The target is the TetR/AcrR family transcriptional regulator C-terminal domain-containing protein from Rhizobium leguminosarum.

Target sequence: MDPLETLVHVAPILLSMLLGDKAISLNRAAAADESGELGATIAAAGRDSVFPLIEKMIGRGLETAALAAPPAGVAAEWFLSLLIGDLQIRRVNRTLPEPSDENIRARAAAAMSAFGKLCGA

Starting antibody Fv, with heavy and light chains each numbered sequentially: VH: QVQLQESGPGLVKPSETLSLTCTVSGGSGGFVLWSWIRQPPGKGLEWIGYIFPIGLSKYNPSLKSRVTISVDTAKNQFSLNLNSVTAADTAVYYCARSAVEDDDDSLSLLGMDVWGQGTPVTVSS VL: DIVMTQSPLSLPVTPGEPASMSCRSSQSLSDEGAPASLDWYLQKPGQSPQLLIYLASNRFSGVSDRFSGSGSGTNFTLKISRVEAEDVGVYYCMQSFQKPYTFGPGTKVDIK

All structures and binding effects described here are computed predictions, not laboratory measurements.

## Round 1

Q: Is heavy D102Y + D105Y predicted to help or harm binding?

A: It harms. In the starting design, heavy Asp102 in CDR-H3 forms salt bridges with target Lys56 and Arg60, while heavy Asp105 has no stable contact. With both tyrosines, the antibody cannot be placed reliably. Removing negative charge near a basic patch may contribute, but the two replacements cannot be judged separately.

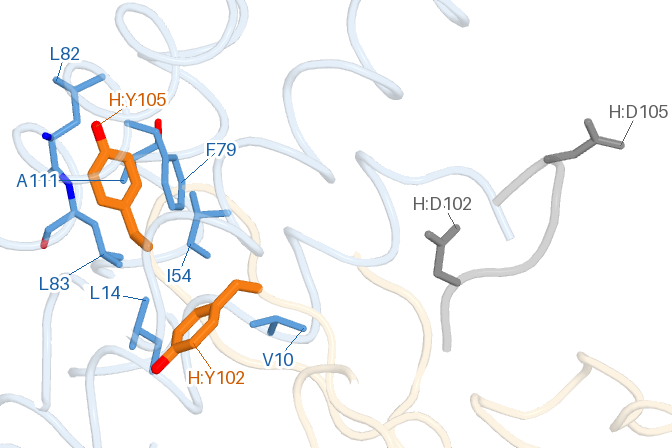
Heavy D102Y + D105Y laid onto the earlier design's pose, with old side chains gray, new ones orange and target residues, including Val10, Leu14 and Phe79, blue. Throughout, dashed lines are the polar contacts of just the one model drawn; a bond that most other predictions lack is treated as absent in the text.

## Round 2

Q: What does heavy D102E + light Q98Y do to predicted binding?

A: It weakens binding, and the pose becomes uncertain. Glutamate keeps the charge of heavy Asp102 but extends it by one carbon. In CDR-L3, tyrosine puts a large ring where light Gln98 rested against target Asp101. Either could disturb the fit, so keeping the charge is not enough in this pair.

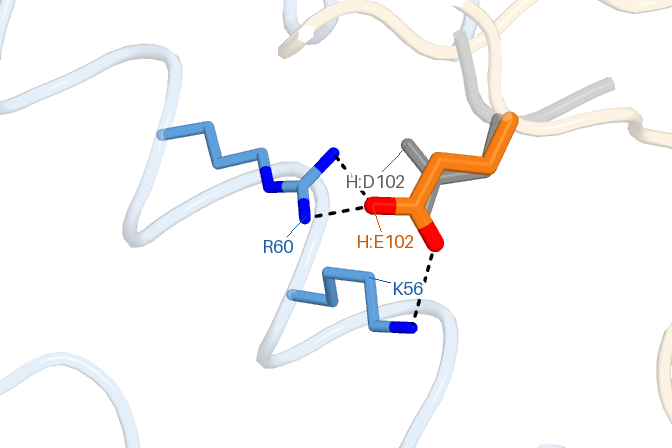
Heavy D102E with target Lys56 and Arg60.

## Round 3

Q: Would swapping the best design so far for the heavy L56F variant improve predicted binding?

A: No, it is a setback. Heavy Leu56 in CDR-H2 nestles against target Met17, Lys22 and Ala23. Phenylalanine is also hydrophobic, yet it yields no dependable pose. Its broad, rigid ring probably fits poorly in the space leucine fills.

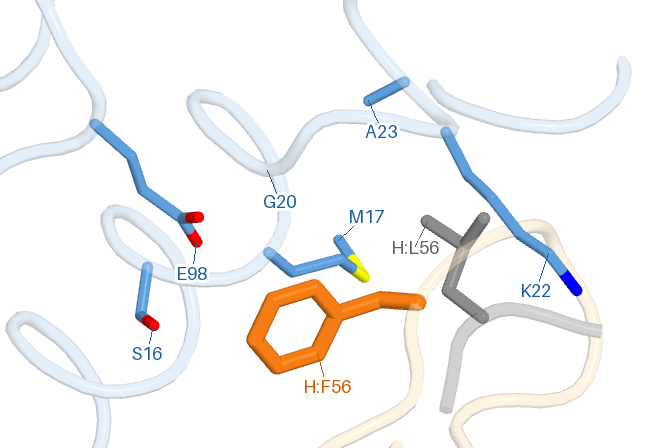
Heavy L56F with nearby target residues, including Met17, Lys22 and Ala23.

## Round 4

Q: Is the antibody expected to bind better with light F60A?

A: Yes, better. Neither phenylalanine nor alanine at this CDR-L2 position makes lasting contact with the target, so the contacts do not explain the gain. The replacement is carried forward.

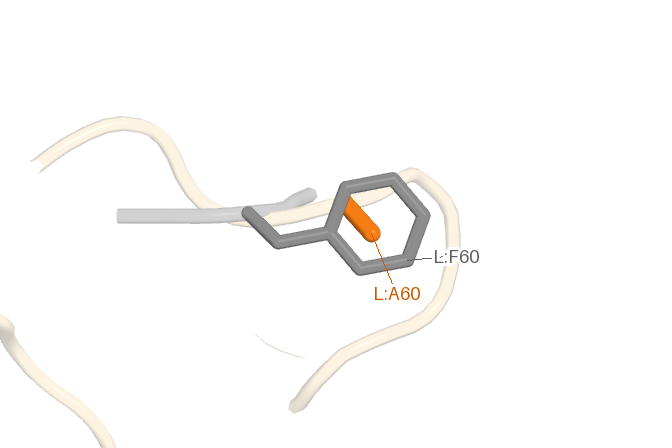
Light F60A, with no target residue close enough to be drawn.

## Round 5

Q: Does light D31Y + S37A bring stronger predicted binding than the best design so far?

A: No, binding weakens greatly. In CDR-L1, light Asp31 pairs with target Arg105, and light Ser37 just grazes target His9. The variant has no trustworthy pose. Neutral tyrosine cannot form the salt bridge, a plausible cost, though losing the serine hydroxyl may matter too.

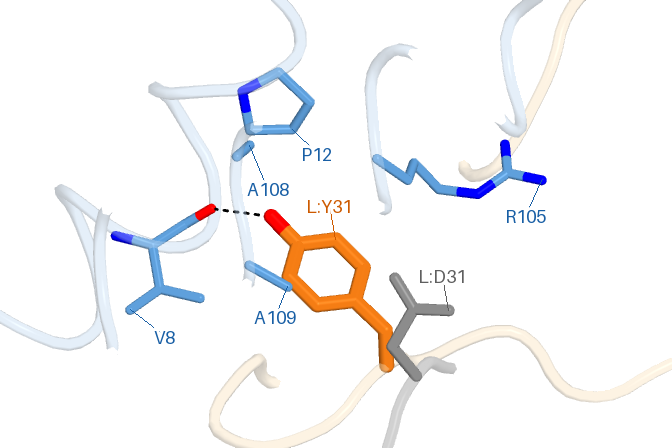
Light D31Y with target residues including Pro12 and Arg105.

## Round 6

Q: Does heavy K58Q + L107I help or harm modelled binding?

A: Neither, really. In CDR-H2, heavy Lys58 forms a salt bridge with target Glu98, whereas glutamine only brushes target Ser16 and Met17. In CDR-H3, heavy Ile107 keeps leucine's backbone hydrogen bond to target Thr6 and its packing against Lys56 and Met57. It adds contact with target Pro3 and Arg60, and a backbone hydrogen bond with Met1. Gains and losses may cancel, and the pair is not kept.

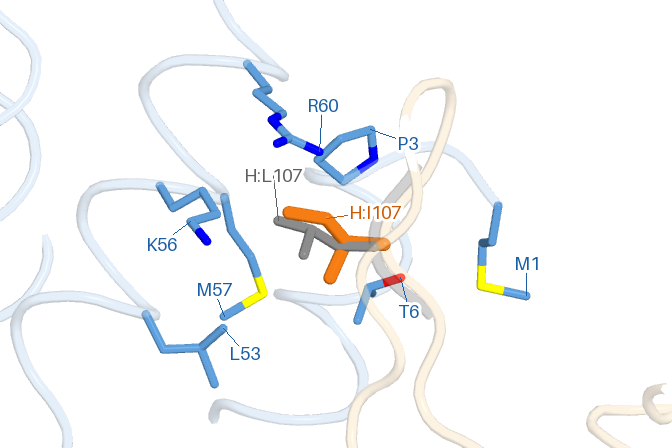
Heavy L107I with target residues including Thr6, Lys56, Met57 and Arg60.

## Round 7

Q: What does heavy I54L + light N58Y do to computed binding?

A: It weakens binding. Heavy Ile54 in CDR-H2 touches target Ala45, and leucine reaches Ile42 as well. Light Asn58 in CDR-L2 skims target Met1, while tyrosine presses against it. Both positions gain contact, so these contacts do not account for the decline.

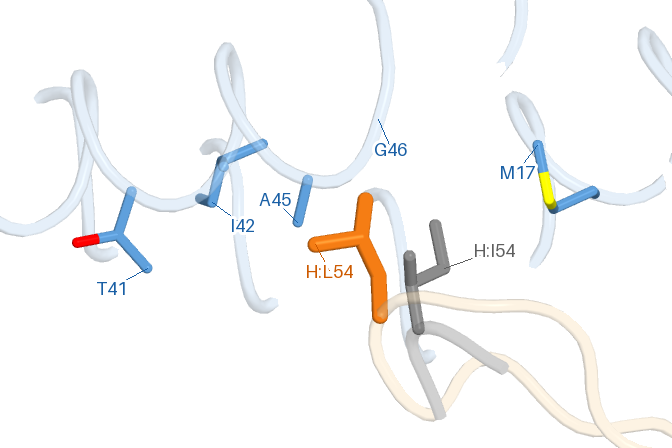
Heavy I54L with target residues including Ile42 and Ala45.

## Round 8

Q: Would moving to the heavy P53I + light S96W variant improve predicted binding?

A: Yes, a large improvement, and both replacements are carried forward. Neither original residue holds a steady contact. Now heavy Ile53 in CDR-H2 lies against target Gly46, where the absence of a side chain leaves room on the helix. Light Trp96 in CDR-L3 lightly touches target Ile13.

Heavy Phe31, Phe52 and Ile54 also gain packing against target Leu14, Val50 and Leu26, respectively. Meanwhile, heavy Asp102 loses both salt bridges, and heavy Leu107 loses its hydrogen bond to target Thr6. Broader hydrophobic contact seems to outweigh these polar losses, though neither replacement can take the credit alone.

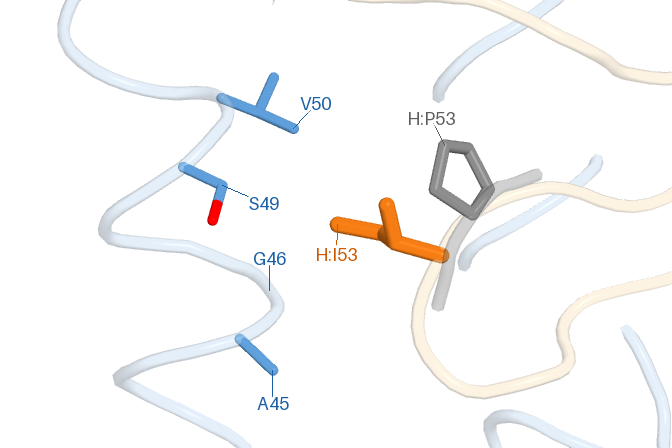
Heavy P53I with target Ala45, Gly46, Ser49 and Val50.

## Round 9

Q: Is the antibody predicted to bind better with light F97Y?

A: No, worse. Light Phe97 in CDR-L3 lies against target Arg105 and hydrogen-bonds to it through the backbone. Tyrosine preserves both interactions and adds another hydrogen bond to that arginine. The contacts leave the loss unexplained, but a new hydrogen bond need not pay off, since its partners must give up bonds to water.

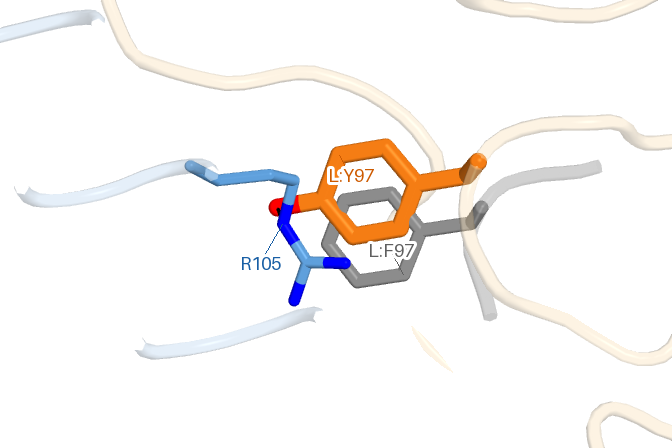
Light F97Y with target Arg105.

## Round 10

Q: Does heavy L56I bring stronger modelled binding than the best design so far?

A: No, binding weakens sharply. Isoleucine still touches target Met17 and Ala23 but loses leucine's packing against Lys22. Heavy Ile54, Val100 and Leu107 also lose packing against target Leu26, Val10 and Thr6, respectively.

New hydrogen bonds from heavy Ser57 and Tyr59 to target Lys22 do not compensate, nor does a restored salt bridge between heavy Asp102 and target Lys56. Isoleucine branches closer to the backbone than leucine. Together with round 3, this suggests that the site selects for shape as well as hydrophobicity.

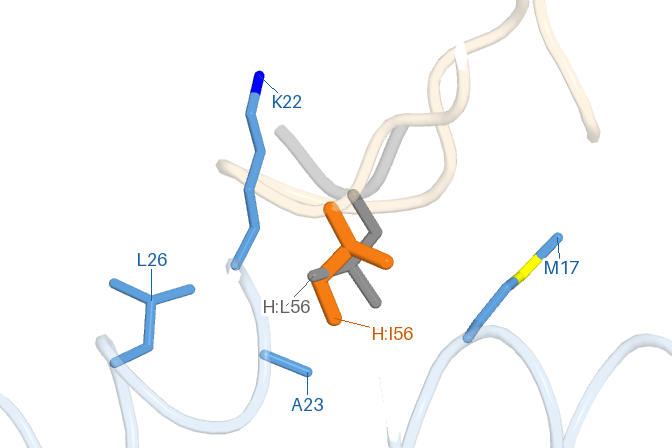
Heavy L56I with target Met17, Lys22, Ala23 and Leu26.

## Round 11

Q: Is heavy I54L + light F97W expected to help or harm binding?

A: It helps, and both replacements are carried forward. Heavy Leu54 gives up isoleucine's contact with target Leu26, keeps Ala45 and adds Ile42 and Gly46. Light Trp97 retains the packing and backbone hydrogen bond with target Arg105, and its larger ring may suit arginine's flat, charged end.

Elsewhere, heavy Leu33 meets target Ile13, heavy Lys58 meets Met17, and heavy Asp102 pairs with Lys56 again, while packing is lost between heavy Phe31, Val100 and Leu107 and target Leu14, Val10 and Thr6, respectively. Heavy I54L was also part of the setback in round 7, so its own contribution is unclear.

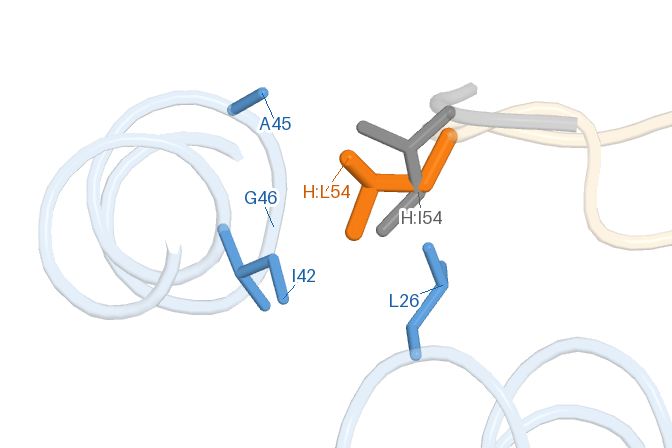
Heavy I54L with target Leu26, Ile42, Ala45 and Gly46.

## Round 12

Q: What does heavy K58Q + light G33D do to predicted binding?

A: Nothing notable; binding holds steady, and the pair is not adopted. Heavy Gln58 keeps lysine's hydrogen bonds to target Ser16 but loses the packing against Ser16 and Met17 and the salt bridge with Glu98. Heavy Lys64 pairs with that glutamate instead, which may soften the loss. Light position 33 in CDR-L1 has no consistent target contact as either glycine or aspartate.

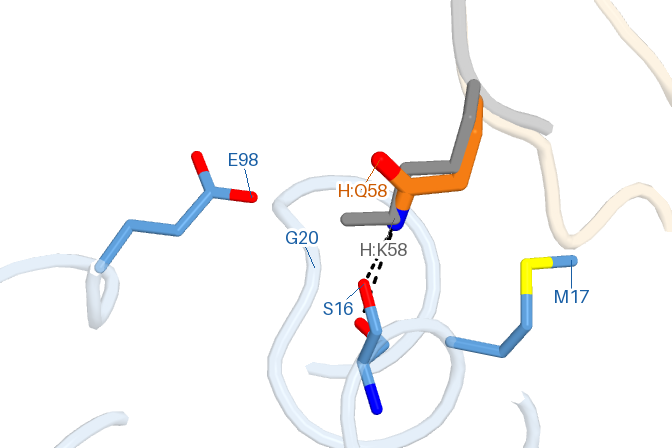
Heavy K58Q with target Ser16, Met17, Gly20 and Glu98.

## Round 13

Q: Would swapping the best design so far for heavy L107I + light W97Y improve computed binding?

A: No, it is a lateral change and is not kept. Heavy Ile107 preserves leucine's contacts and adds target Arg60, while heavy Val100 loses touch with target Met57. Light Tyr97 keeps tryptophan's interactions with target Arg105 and adds a hydrogen bond, again without an overall gain. As in round 6, heavy position 107 appears to tolerate isoleucine, though it is never tested alone.

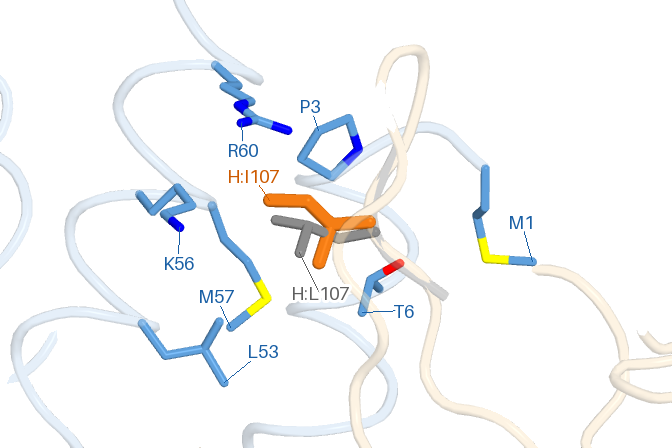
Heavy L107I with target residues including Thr6, Lys56, Met57 and Arg60.

## Round 14

Q: Is the antibody predicted to bind better with heavy F31W + K58Y?

A: No, much worse, and its placement is no longer reliable. Heavy Phe31 in CDR-H1 sits against hydrophobic target Val10, Ile13 and Leu53, where tryptophan may be too large. Heavy Lys58 engages target Ser16, Met17 and Glu98. Since glutamine seems tolerated there, tyrosine's bulk is a likelier problem than its lack of charge. Either replacement could be responsible.

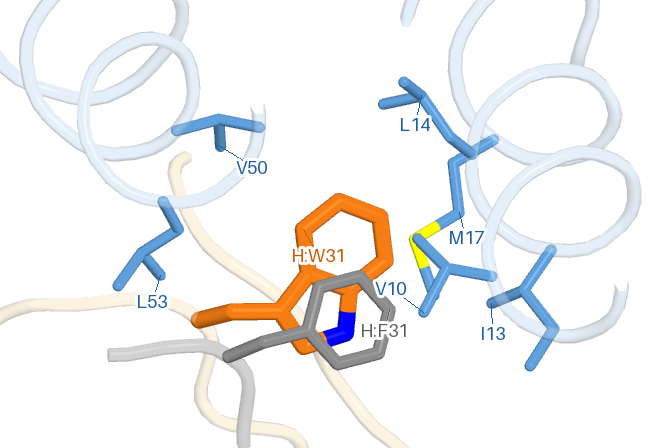
Heavy F31W with target residues including Val10, Ile13 and Leu53.

## Round 15

Q: Does heavy F52R + light P35V bring stronger predicted binding than the best design so far?

A: No, binding falls steeply, and no convincing pose emerges. Heavy Phe52 in CDR-H2 rests on target Met17, so arginine brings a charge to a nonpolar contact. Light Pro35 in CDR-L1 lies against target Glu5 and His9, with a backbone hydrogen bond to His9. Valine lacks the ring that may hold this loop in shape. The two effects cannot be separated.

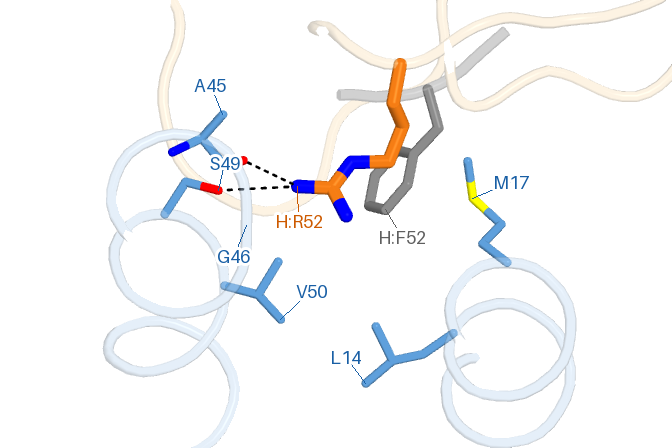
Heavy F52R with target residues including Leu14, Met17 and Val50.

## Round 16

Q: Does heavy Y50A + light N58W help or harm modelled binding?

A: It harms, by a wide margin. Heavy Tyr50 in CDR-H2 covers part of target Met17, which alanine cannot reach. Heavy Lys58 also loses packing and a hydrogen bond with target Ser16. Light Trp58 settles against target Met1, which asparagine only skimmed, and heavy Leu109 gains contact with target Met1 and Thr6.

Losing the ring beside Met17 is a plausible cause. However, an aromatic residue at light position 58 also accompanied the decline in round 7, so it may share the blame.

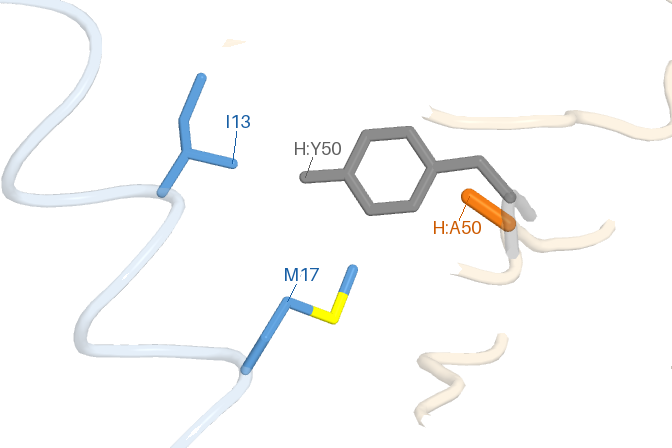
Heavy Y50A with target Ile13 and Met17.

## What the predictions favor

The best design overall comes from round 11 and carries heavy P53I + I54L and light F60A + S96W + F97W. It has a confidently modelled interface and is predicted to bind far better than the starting antibody.

Final sequence: VH: QVQLQESGPGLVKPSETLSLTCTVSGGSGGFVLWSWIRQPPGKGLEWIGYIFILGLSKYNPSLKSRVTISVDTAKNQFSLNLNSVTAADTAVYYCARSAVEDDDDSLSLLGMDVWGQGTPVTVSS VL: DIVMTQSPLSLPVTPGEPASMSCRSSQSLSDEGAPASLDWYLQKPGQSPQLLIYLASNRASGVSDRFSGSGSGTNFTLKISRVEAEDVGVYYCMQWWQKPYTFGPGTKVDIK

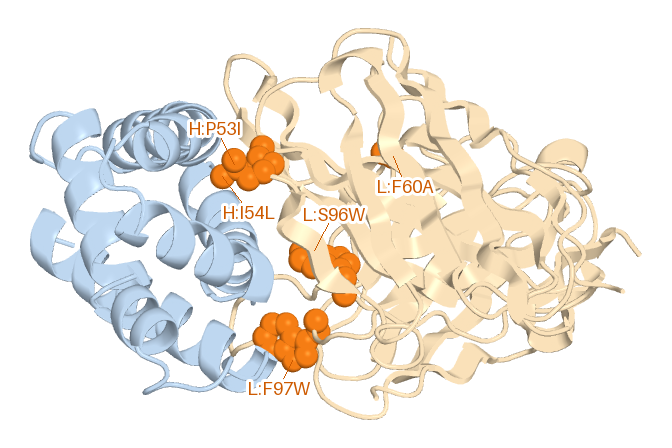
The whole final complex, with the target pale blue, the antibody pale orange and the side chains that differ from the start as orange spheres.

The predictions favor closely fitted hydrophobic side chains over the target's helices. Heavy Phe31, Leu33 and Leu109, together with light Trp96, cover the patch formed by target His9, Val10, Ile13 and Leu53. Target Met17 is surrounded by the rings of heavy Tyr50 and Phe52 and by heavy Leu56, where leucine outperforms both alternatives tried. Aliphatic heavy Ile53 and Leu54 cover target Ile42, Ala45 and Gly46, while heavy Val100 and Leu107 meet Met57.

Around this core, the favored design pairs heavy Asp102 with target Lys56 and Arg60, heavy Lys58 with Glu98, and light Lys99 with Asp101. It sets light Trp97 against target Arg105 and light Pro35 against His9. Heavy positions 58 and 107 appear to accept glutamine and isoleucine, respectively, and light position 60 favors alanine over phenylalanine for reasons the contacts do not show.

The predictions argue against reshaping heavy Leu56 or adding a hydroxyl to the phenyl ring at light position 97. With less certainty, because these replacements come in pairs, they also disfavor enlarging heavy Phe31, removing the rings around target Met17, replacing heavy Asp102, light Asp31 or light Pro35, and putting aromatic residues at position 58 of either chain. On this target, a well-matched shape appears to count for more than an extra polar contact.